The target is a YCII-related domain-containing protein from Bacteroidota, possibly a single domain of it. Its binding site combines β-strands available for backbone pairing with flanking helices and loops.

Target sequence: MHEQWSKFIGAIASQARLVSTNRLSFEGNIINKDLSISNGSNITNNETLSGNMVIKASSLIEATEMAKECPVLAMGGSVEVRAILPMQP

Starting 93-residue minibinder: SKREREKEFKEILEAIKNNDFSKLSEKQLKLMERLGIDAEKLRKMEEVNIGFKVRLKEREEFYKNFGSSGSLFDAAKEERLKTFEEYYKKLNQ

Predicted complex (target, then binder):
Amino acid sequence: MHEQWSKFIGAIASQARLVSTNRLSFEGNIINKDLSISNGSNITNNETLSGNMVIKASSLIEATEMAKECPVLAMGGSVEVRAILPMQP
Amino acid sequence: SKREREKEFKEILEAIKNNDFSKLSEKQLKLMERLGIDAEKLRKMEEVNIGFKVRLKEREEFYKNFGSSGSLFDAAKEERLKTFEEYYKKLNQ
């Protein structure tokens, strides 16, 4: 599994397409609309967002194809692929 | 000279690291093209987030294998250096 991650990220980084990678803690807090706090992370379909990477790609379609190689899929998880919109006034 | 080439190589690596190719010379940009790195194409590319949704029982495996040190990012840099080293070997033949 570690070698699969190294291969996946390395292939992207070797093309100068890797912008960032992040790990998110399992522990966290959810602040609800009424300001109450639920401890933990948001869990949906027995999954939780546990990390990310930002890549450079020509399109969302290309990024999605690249993401199909993600080792999370082999672990039975899922990946969410979404373009990062520029911040504008 | 060898020192001048090492500086040019370092500048290319820094540009790749910082995702900012605007300060590279035309000579350095052409070198990147020979290595299969198209700086102008990269500049036009979108940034896309890939979020990793991990099953609860697989989370320890995930944290153990993803980002468990700087090793994954360092391995990516090492791959880059190997590519540049092969290019320099061809130039010196």

The binder pairs a strand (residues 46–55) with the target's strands and lays the following helix against target Trp5 and its neighbours. Every structure, gain, loss and neutral effect here is a computational estimate, not a measurement. Each step makes substitutions in the parent, the best binder so far, and only an improvement is carried forward.

## Step 1

Do isoleucine 50 to tryptophan and leucine 72 to histidine make the binder less effective?

Prediction: No, about equally effective. Trp50 keeps its backbone hydrogen bond to target Met53 and reaches further into a hydrophobic pocket, adding target Phe8, Ile12, Met66 and Val81. On the helix, His72 keeps leucine's partners and adds target His2. The extra contacts bring no net gain.

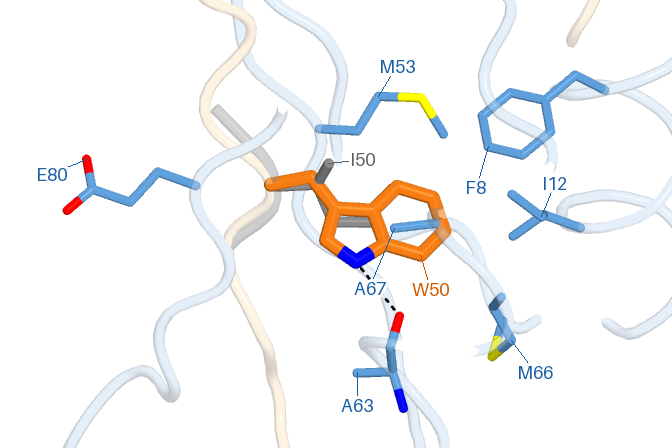
Isoleucine 50 (old side chain, gray) to tryptophan (new, orange), with target Phe8, Ile12 and Met66 (blue). These views use one predicted model apiece and draw its polar contacts as dashes; some don't hold up in repeat predictions, and the text doesn't count them.

## Step 2

With lysine 41 to tyrosine and glutamate 58 to isoleucine, is binding better, worse or the same?

Prediction: Worse. Tyr41 removes a positive charge near target Arg17 but finds no lasting partner, while Ile58 settles against target Met75. Binder Phe52 and Phe62 both lose target Val72, which may outweigh these changes.

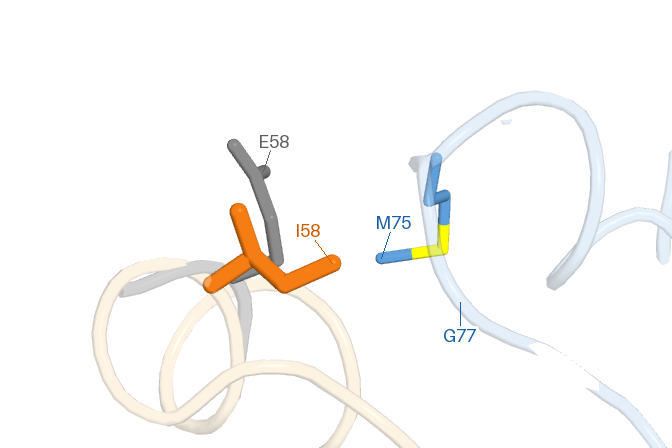
Glutamate 58 to isoleucine, with target Met75 and Gly77.

## Step 3

Is the binder improved by glutamate 61 to lysine and serine 68 to phenylalanine?

Prediction: It appears not; little changes. Helix position 61 rests on target Met75 with either charge, suggesting that charge matters little there. Phe68 leans on target His2, which serine only grazes.

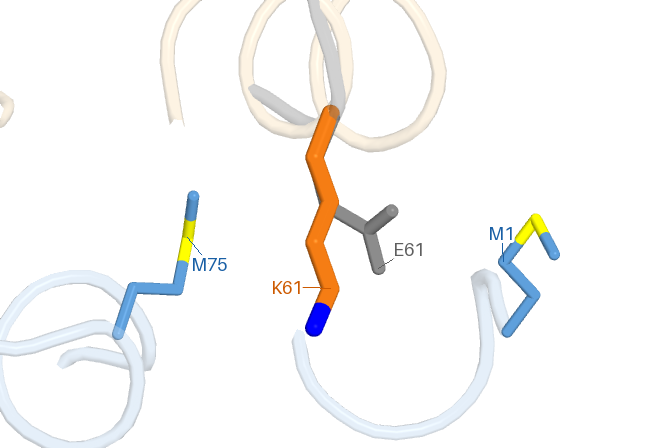
Glutamate 61 to lysine, with target Met1 and Met75.

## Step 4

Do glutamate 47 to aspartate and asparagine 49 to serine weaken binding?

Prediction: No, it stays about level. Asp47 trades target Val19 for Val54 and forms a salt bridge with target Lys56. Ser49 preserves the hydrogen bond to target Asn52, and both positions keep their strand pairing.

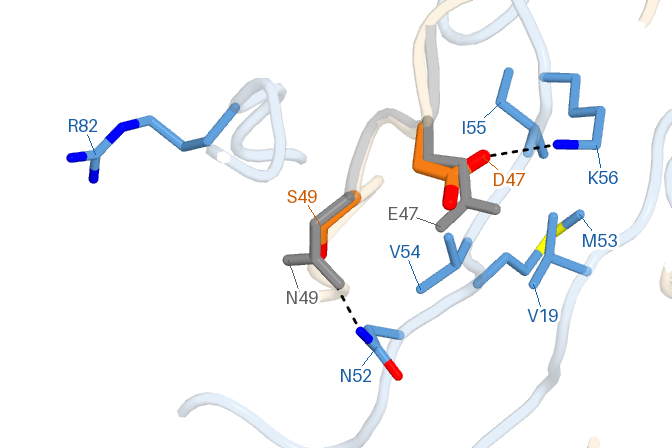
Glutamate 47 to aspartate and asparagine 49 to serine, with target Asn52, Val54 and Lys56.

## Step 5

How does a variant with isoleucine 50 to phenylalanine and glutamate 79 to threonine compare with the parent?

Prediction: About the same. Phe50 adds target Phe8, Ala63 and Val81 but stops packing against Met53. The pocket seems to accept hydrophobic side chains of several sizes. Binder position 79 makes no stable contact either way.

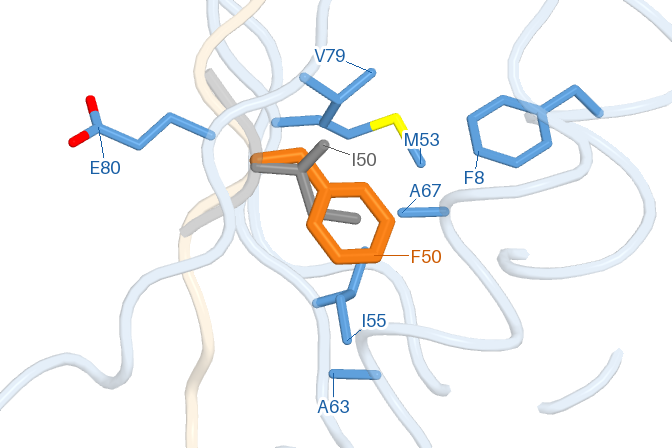
Isoleucine 50 to phenylalanine, with target Phe8, Ile55 and Val79.

## Step 6

Do asparagine 65 to tyrosine and phenylalanine 66 to threonine improve the binder?

Prediction: Apparently not; binding is similar. Tyr65 stays against target Met1 and His2. The smaller Thr66 keeps target Trp5 and Arg23 but gives up Ile9 and Thr21, so the phenylalanine ring looks dispensable in this combination.

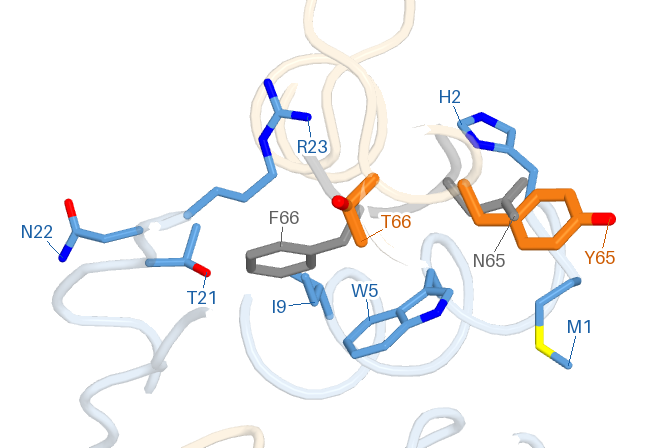
Asparagine 65 to tyrosine and phenylalanine 66 to threonine, with target His2, Trp5 and Arg23.

## Step 7

Do glutamate 46 to arginine and isoleucine 50 to glutamine render the binder less effective?

Prediction: Yes, far less effective. In the parent, Glu46 pairs with the backbone of target Ala57 and Ile50 occupies the hydrophobic pocket. The variant cannot be placed reliably, so its contacts are unknown. Burying a polar amide is a plausible cost, although Arg46 may contribute.

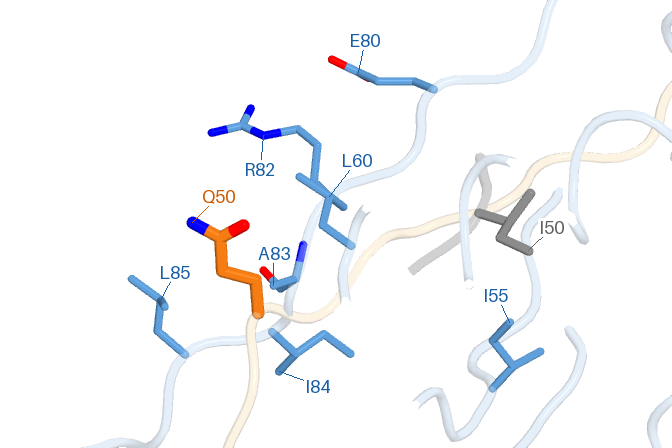
Isoleucine 50 to glutamine, with the variant overlaid on the parent's pose, near target Ile55, Leu60 and Ala83.

## Step 8

Is binding better, worse or the same after asparagine 49 to isoleucine and asparagine 65 to glycine?

Prediction: About the same. Ile49 replaces a hydrogen bond to target Asn52 with packing against Asn52, Val54 and Arg82. Gly65 largely lets go of target Met1 and His2. Neither binder asparagine seems essential, though opposing effects could cancel.

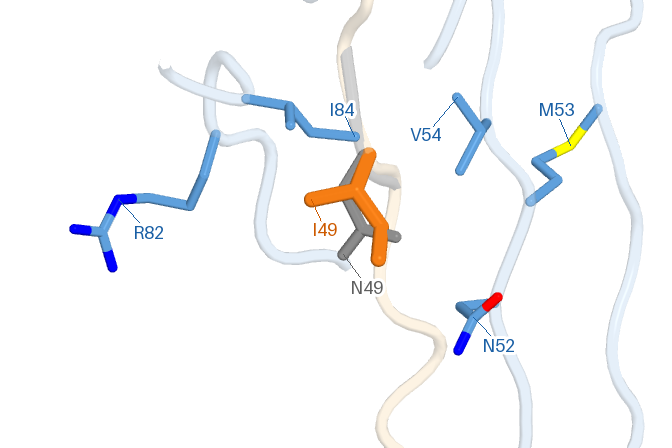
Asparagine 49 to isoleucine, with target Asn52, Val54 and Arg82.

## Step 9

Is the parent improved by glutamate 47 to histidine and asparagine 49 to glutamine?

Prediction: It appears not; the two are comparable. His47 adds contacts with target Val54 and Lys56, and the longer amide of Gln49 still hydrogen-bonds to target Asn52. Intact backbone pairing may explain this tolerance.

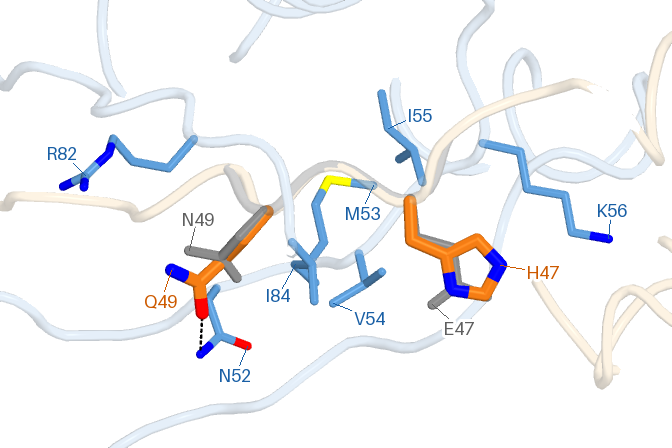
Glutamate 47 to histidine and asparagine 49 to glutamine, with target Asn52, Lys56 and Ile84.

## Step 10

Do isoleucine 16 to valine and asparagine 19 to glycine impair binding?

Prediction: No, it is much the same. In the binder's first helix, the shorter Val16 only brushes target Ala16, where isoleucine sits snugly. The backbone of loop residue Gly19 gains a hydrogen bond to target Lys56, perhaps compensating.

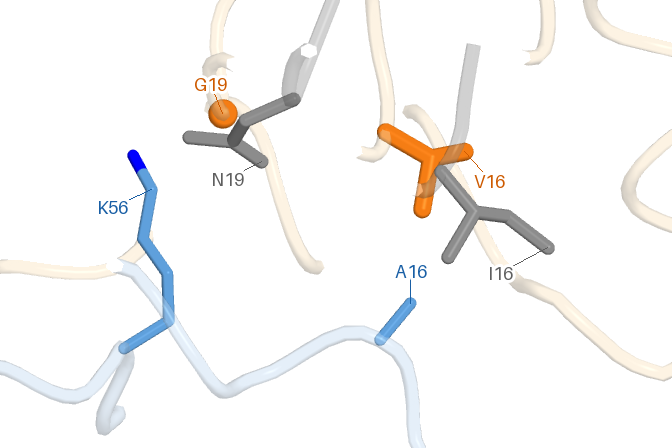
Isoleucine 16 to valine and asparagine 19 to glycine, with target Ala16 and Lys56.

## Step 11

Do glutamate 47 to asparagine and serine 69 to alanine leave the binder better, worse or the same?

Prediction: Better, and this variant becomes the parent. Asn47 leaves target Val19, lies against Val54 and Lys56, and hydrogen-bonds to that lysine. Ala69 meets target Trp5 and Ser6, where serine has no stable contact. Alanine's nonpolar methyl group and preference for helices could both help, but neither substitution can be credited alone.

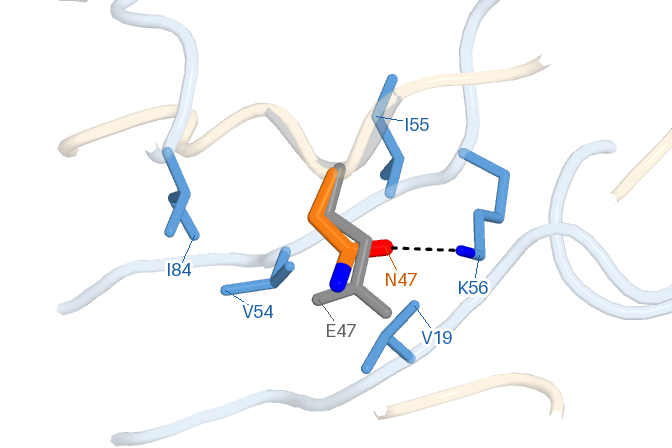
Glutamate 47 to asparagine, with target Val54, Lys56 and Ile84.

## Step 12

Is the binder improved by arginine 59 to glycine and phenylalanine 66 to tyrosine?

Prediction: It appears not; binding worsens. Gly59 loses target Phe26, and Tyr66 no longer holds the patch around target Trp5, Ile9 and Met53. Glycine may loosen the helix, or the added hydroxyl may suit this largely nonpolar patch poorly.

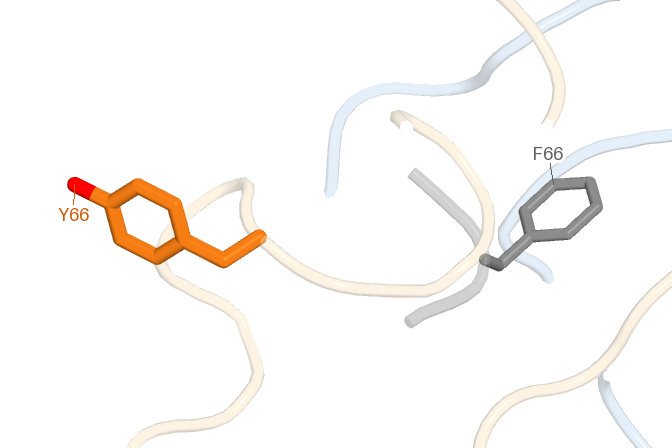
Phenylalanine 66 to tyrosine, with the parent overlaid on the new pose and no target residue near enough to draw.

## Step 13

Do glutamate 58 to phenylalanine and asparagine 65 to leucine make the binder less effective?

Prediction: No, about equally effective. Phe58 touches target Met75, as glutamate does in this parent. Leu65 keeps target Met1 and His2 and adds Trp5. Extra hydrophobicity at these helix positions brings no evident benefit.

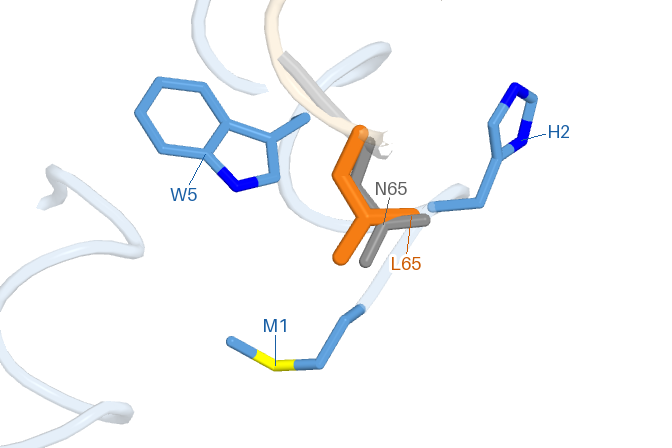
Asparagine 65 to leucine, with target Met1, His2 and Trp5.

## Step 14

With phenylalanine 52 to leucine and serine 68 to leucine, is binding better, worse or the same?

Prediction: Better, so both substitutions join the parent. Leu52 retains its strand pairing and contacts with target Trp5 and Val72, while releasing Met53 and Cys70. Leu68 exchanges a hydrogen bond to target His2 for packing against it. An easier fit on the strand or a steadier helix could be responsible.

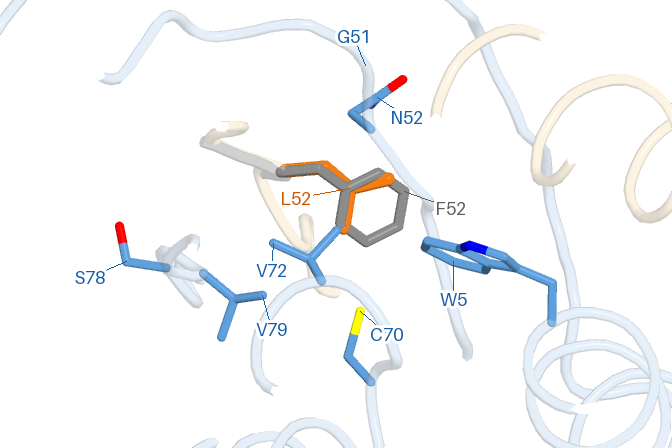
Phenylalanine 52 to leucine, with target Trp5, Cys70 and Val72.

## Step 15

Do asparagine 49 to aspartate and lysine 64 to aspartate improve the binder?

Prediction: Apparently not; binding worsens. Asp49 keeps asparagine's contacts, including target Asn52, and Asp64 only skims target Arg23, as lysine does. The contacts do not explain the decline. Partly burying a charge, or placing aspartate in a helix, might be costly.

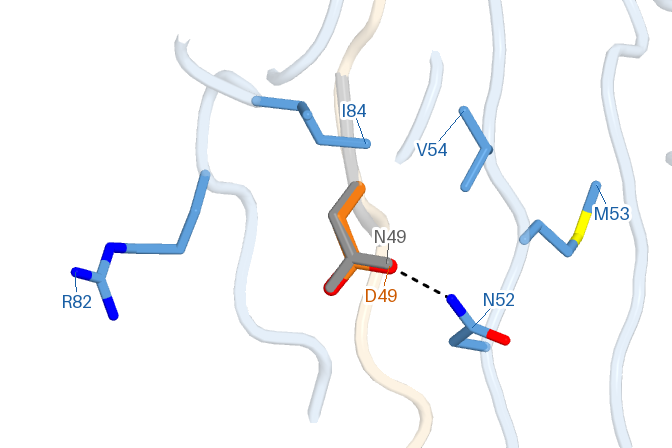
Asparagine 49 to aspartate, with target Asn52, Arg82 and Ile84.

## Step 16

Do phenylalanine 73 to leucine and alanine 76 to glutamate weaken binding?

Prediction: Yes, it is weaker. The parent's Phe73 covers Ser6, Ile9, Gly10 and Ala13 on a target helix, whereas Leu73 meets target Leu18 instead. Glu76 replaces a disengaged alanine but hardly reaches target Ala13 and Ser14. Losing a broad ring over mostly small residues is a likely cost.

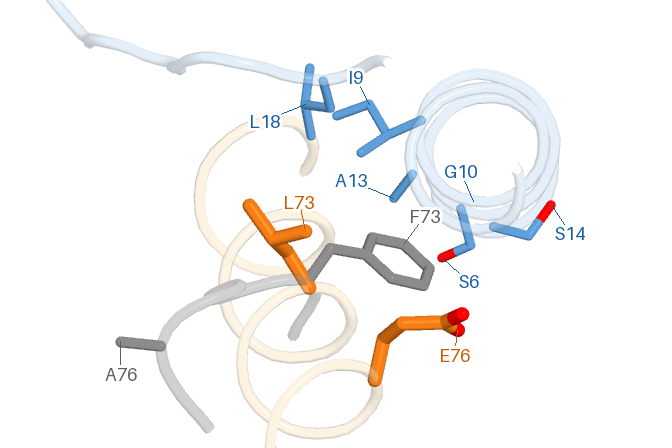
Phenylalanine 73 to leucine and alanine 76 to glutamate, with target Ile9, Gly10, Ala13 and Leu18.

## Step 17

How does a variant with leucine 42 to isoleucine and arginine 59 to glutamate compare with the parent?

Prediction: Worse. Binder position 42 shifts from target Ala16 to Lys56. Glu59 keeps target Phe26 and adds a hydrogen bond to target Ser50, so the contacts offer no clear cause. Both steps that replace Arg59 fare worse, hinting at its value, though neither isolates it.

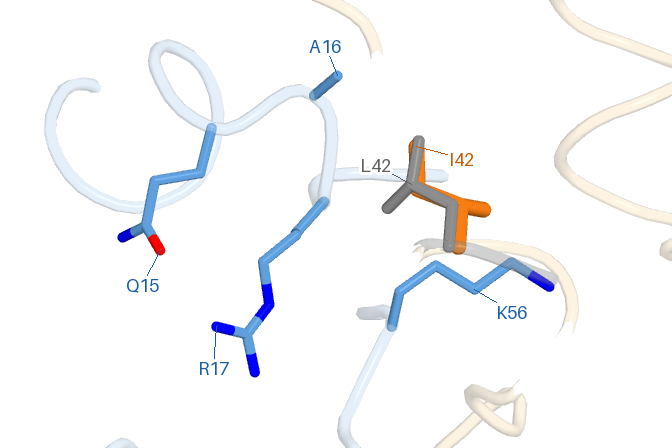
Leucine 42 to isoleucine, with target Ala16 and Lys56.

## Step 18

Is the binder improved by leucine 52 to glutamate and leucine 56 to valine?

Prediction: It appears not; binding is far worse. Glu52 stays paired with the target strand but loses target Val72 and brings a charge beside Trp5. Val56 keeps target Ile43 but loses Thr48. Burying a carboxylate without a countercharge is probably the larger penalty.

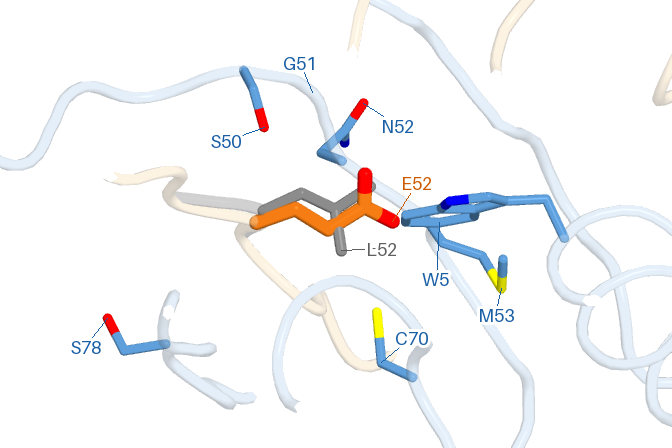
Leucine 52 to glutamate, with target Trp5, Gly51 and Cys70.

## The design and its target

The best design comes from step 14 and is predicted to bind far better than the start. It carries glutamate 47 to asparagine, phenylalanine 52 to leucine, serine 68 to leucine and serine 69 to alanine.

Final sequence: SKREREKEFKEILEAIKNNDFSKLSEKQLKLMERLGIDAEKLRKMENVNIGLKVRLKEREEFYKNFGLAGSLFDAAKEERLKTFEEYYKKLNQ

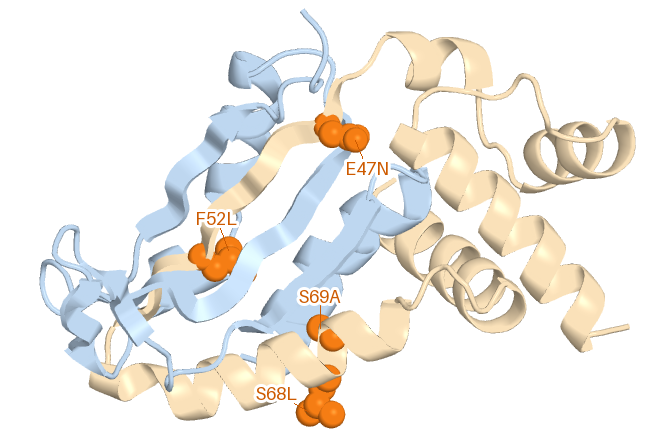
The final complex, with the target pale blue, the binder pale orange and the substituted side chains as orange spheres.

The predictions favor a binder strand paired through its backbone along positions 46–54, with hydrophobic side chains at 50 and 52. Isoleucine suffices at 50, where aromatic rings also fit. Leucine at 52 and asparagine at 47, the latter bonding to target Lys56, each belong to a favored pair. Binder position 49 accepts varied uncharged residues.

On the binder helix, they favor Leu68 against target His2, Ala69 against target Trp5, and Phe73 across the surface around target Gly10. The best design also keeps its Phe62 and Phe66 beside target Trp5, and its Arg59 on target Phe26.

Because substitutions come in pairs, individual blame is an inference. The predictions argue most strongly against polar or charged side chains at binder positions 50 and 52, and also caution against aspartate at 49 or 64, tyrosine at 66, and replacing Arg59 or Phe73.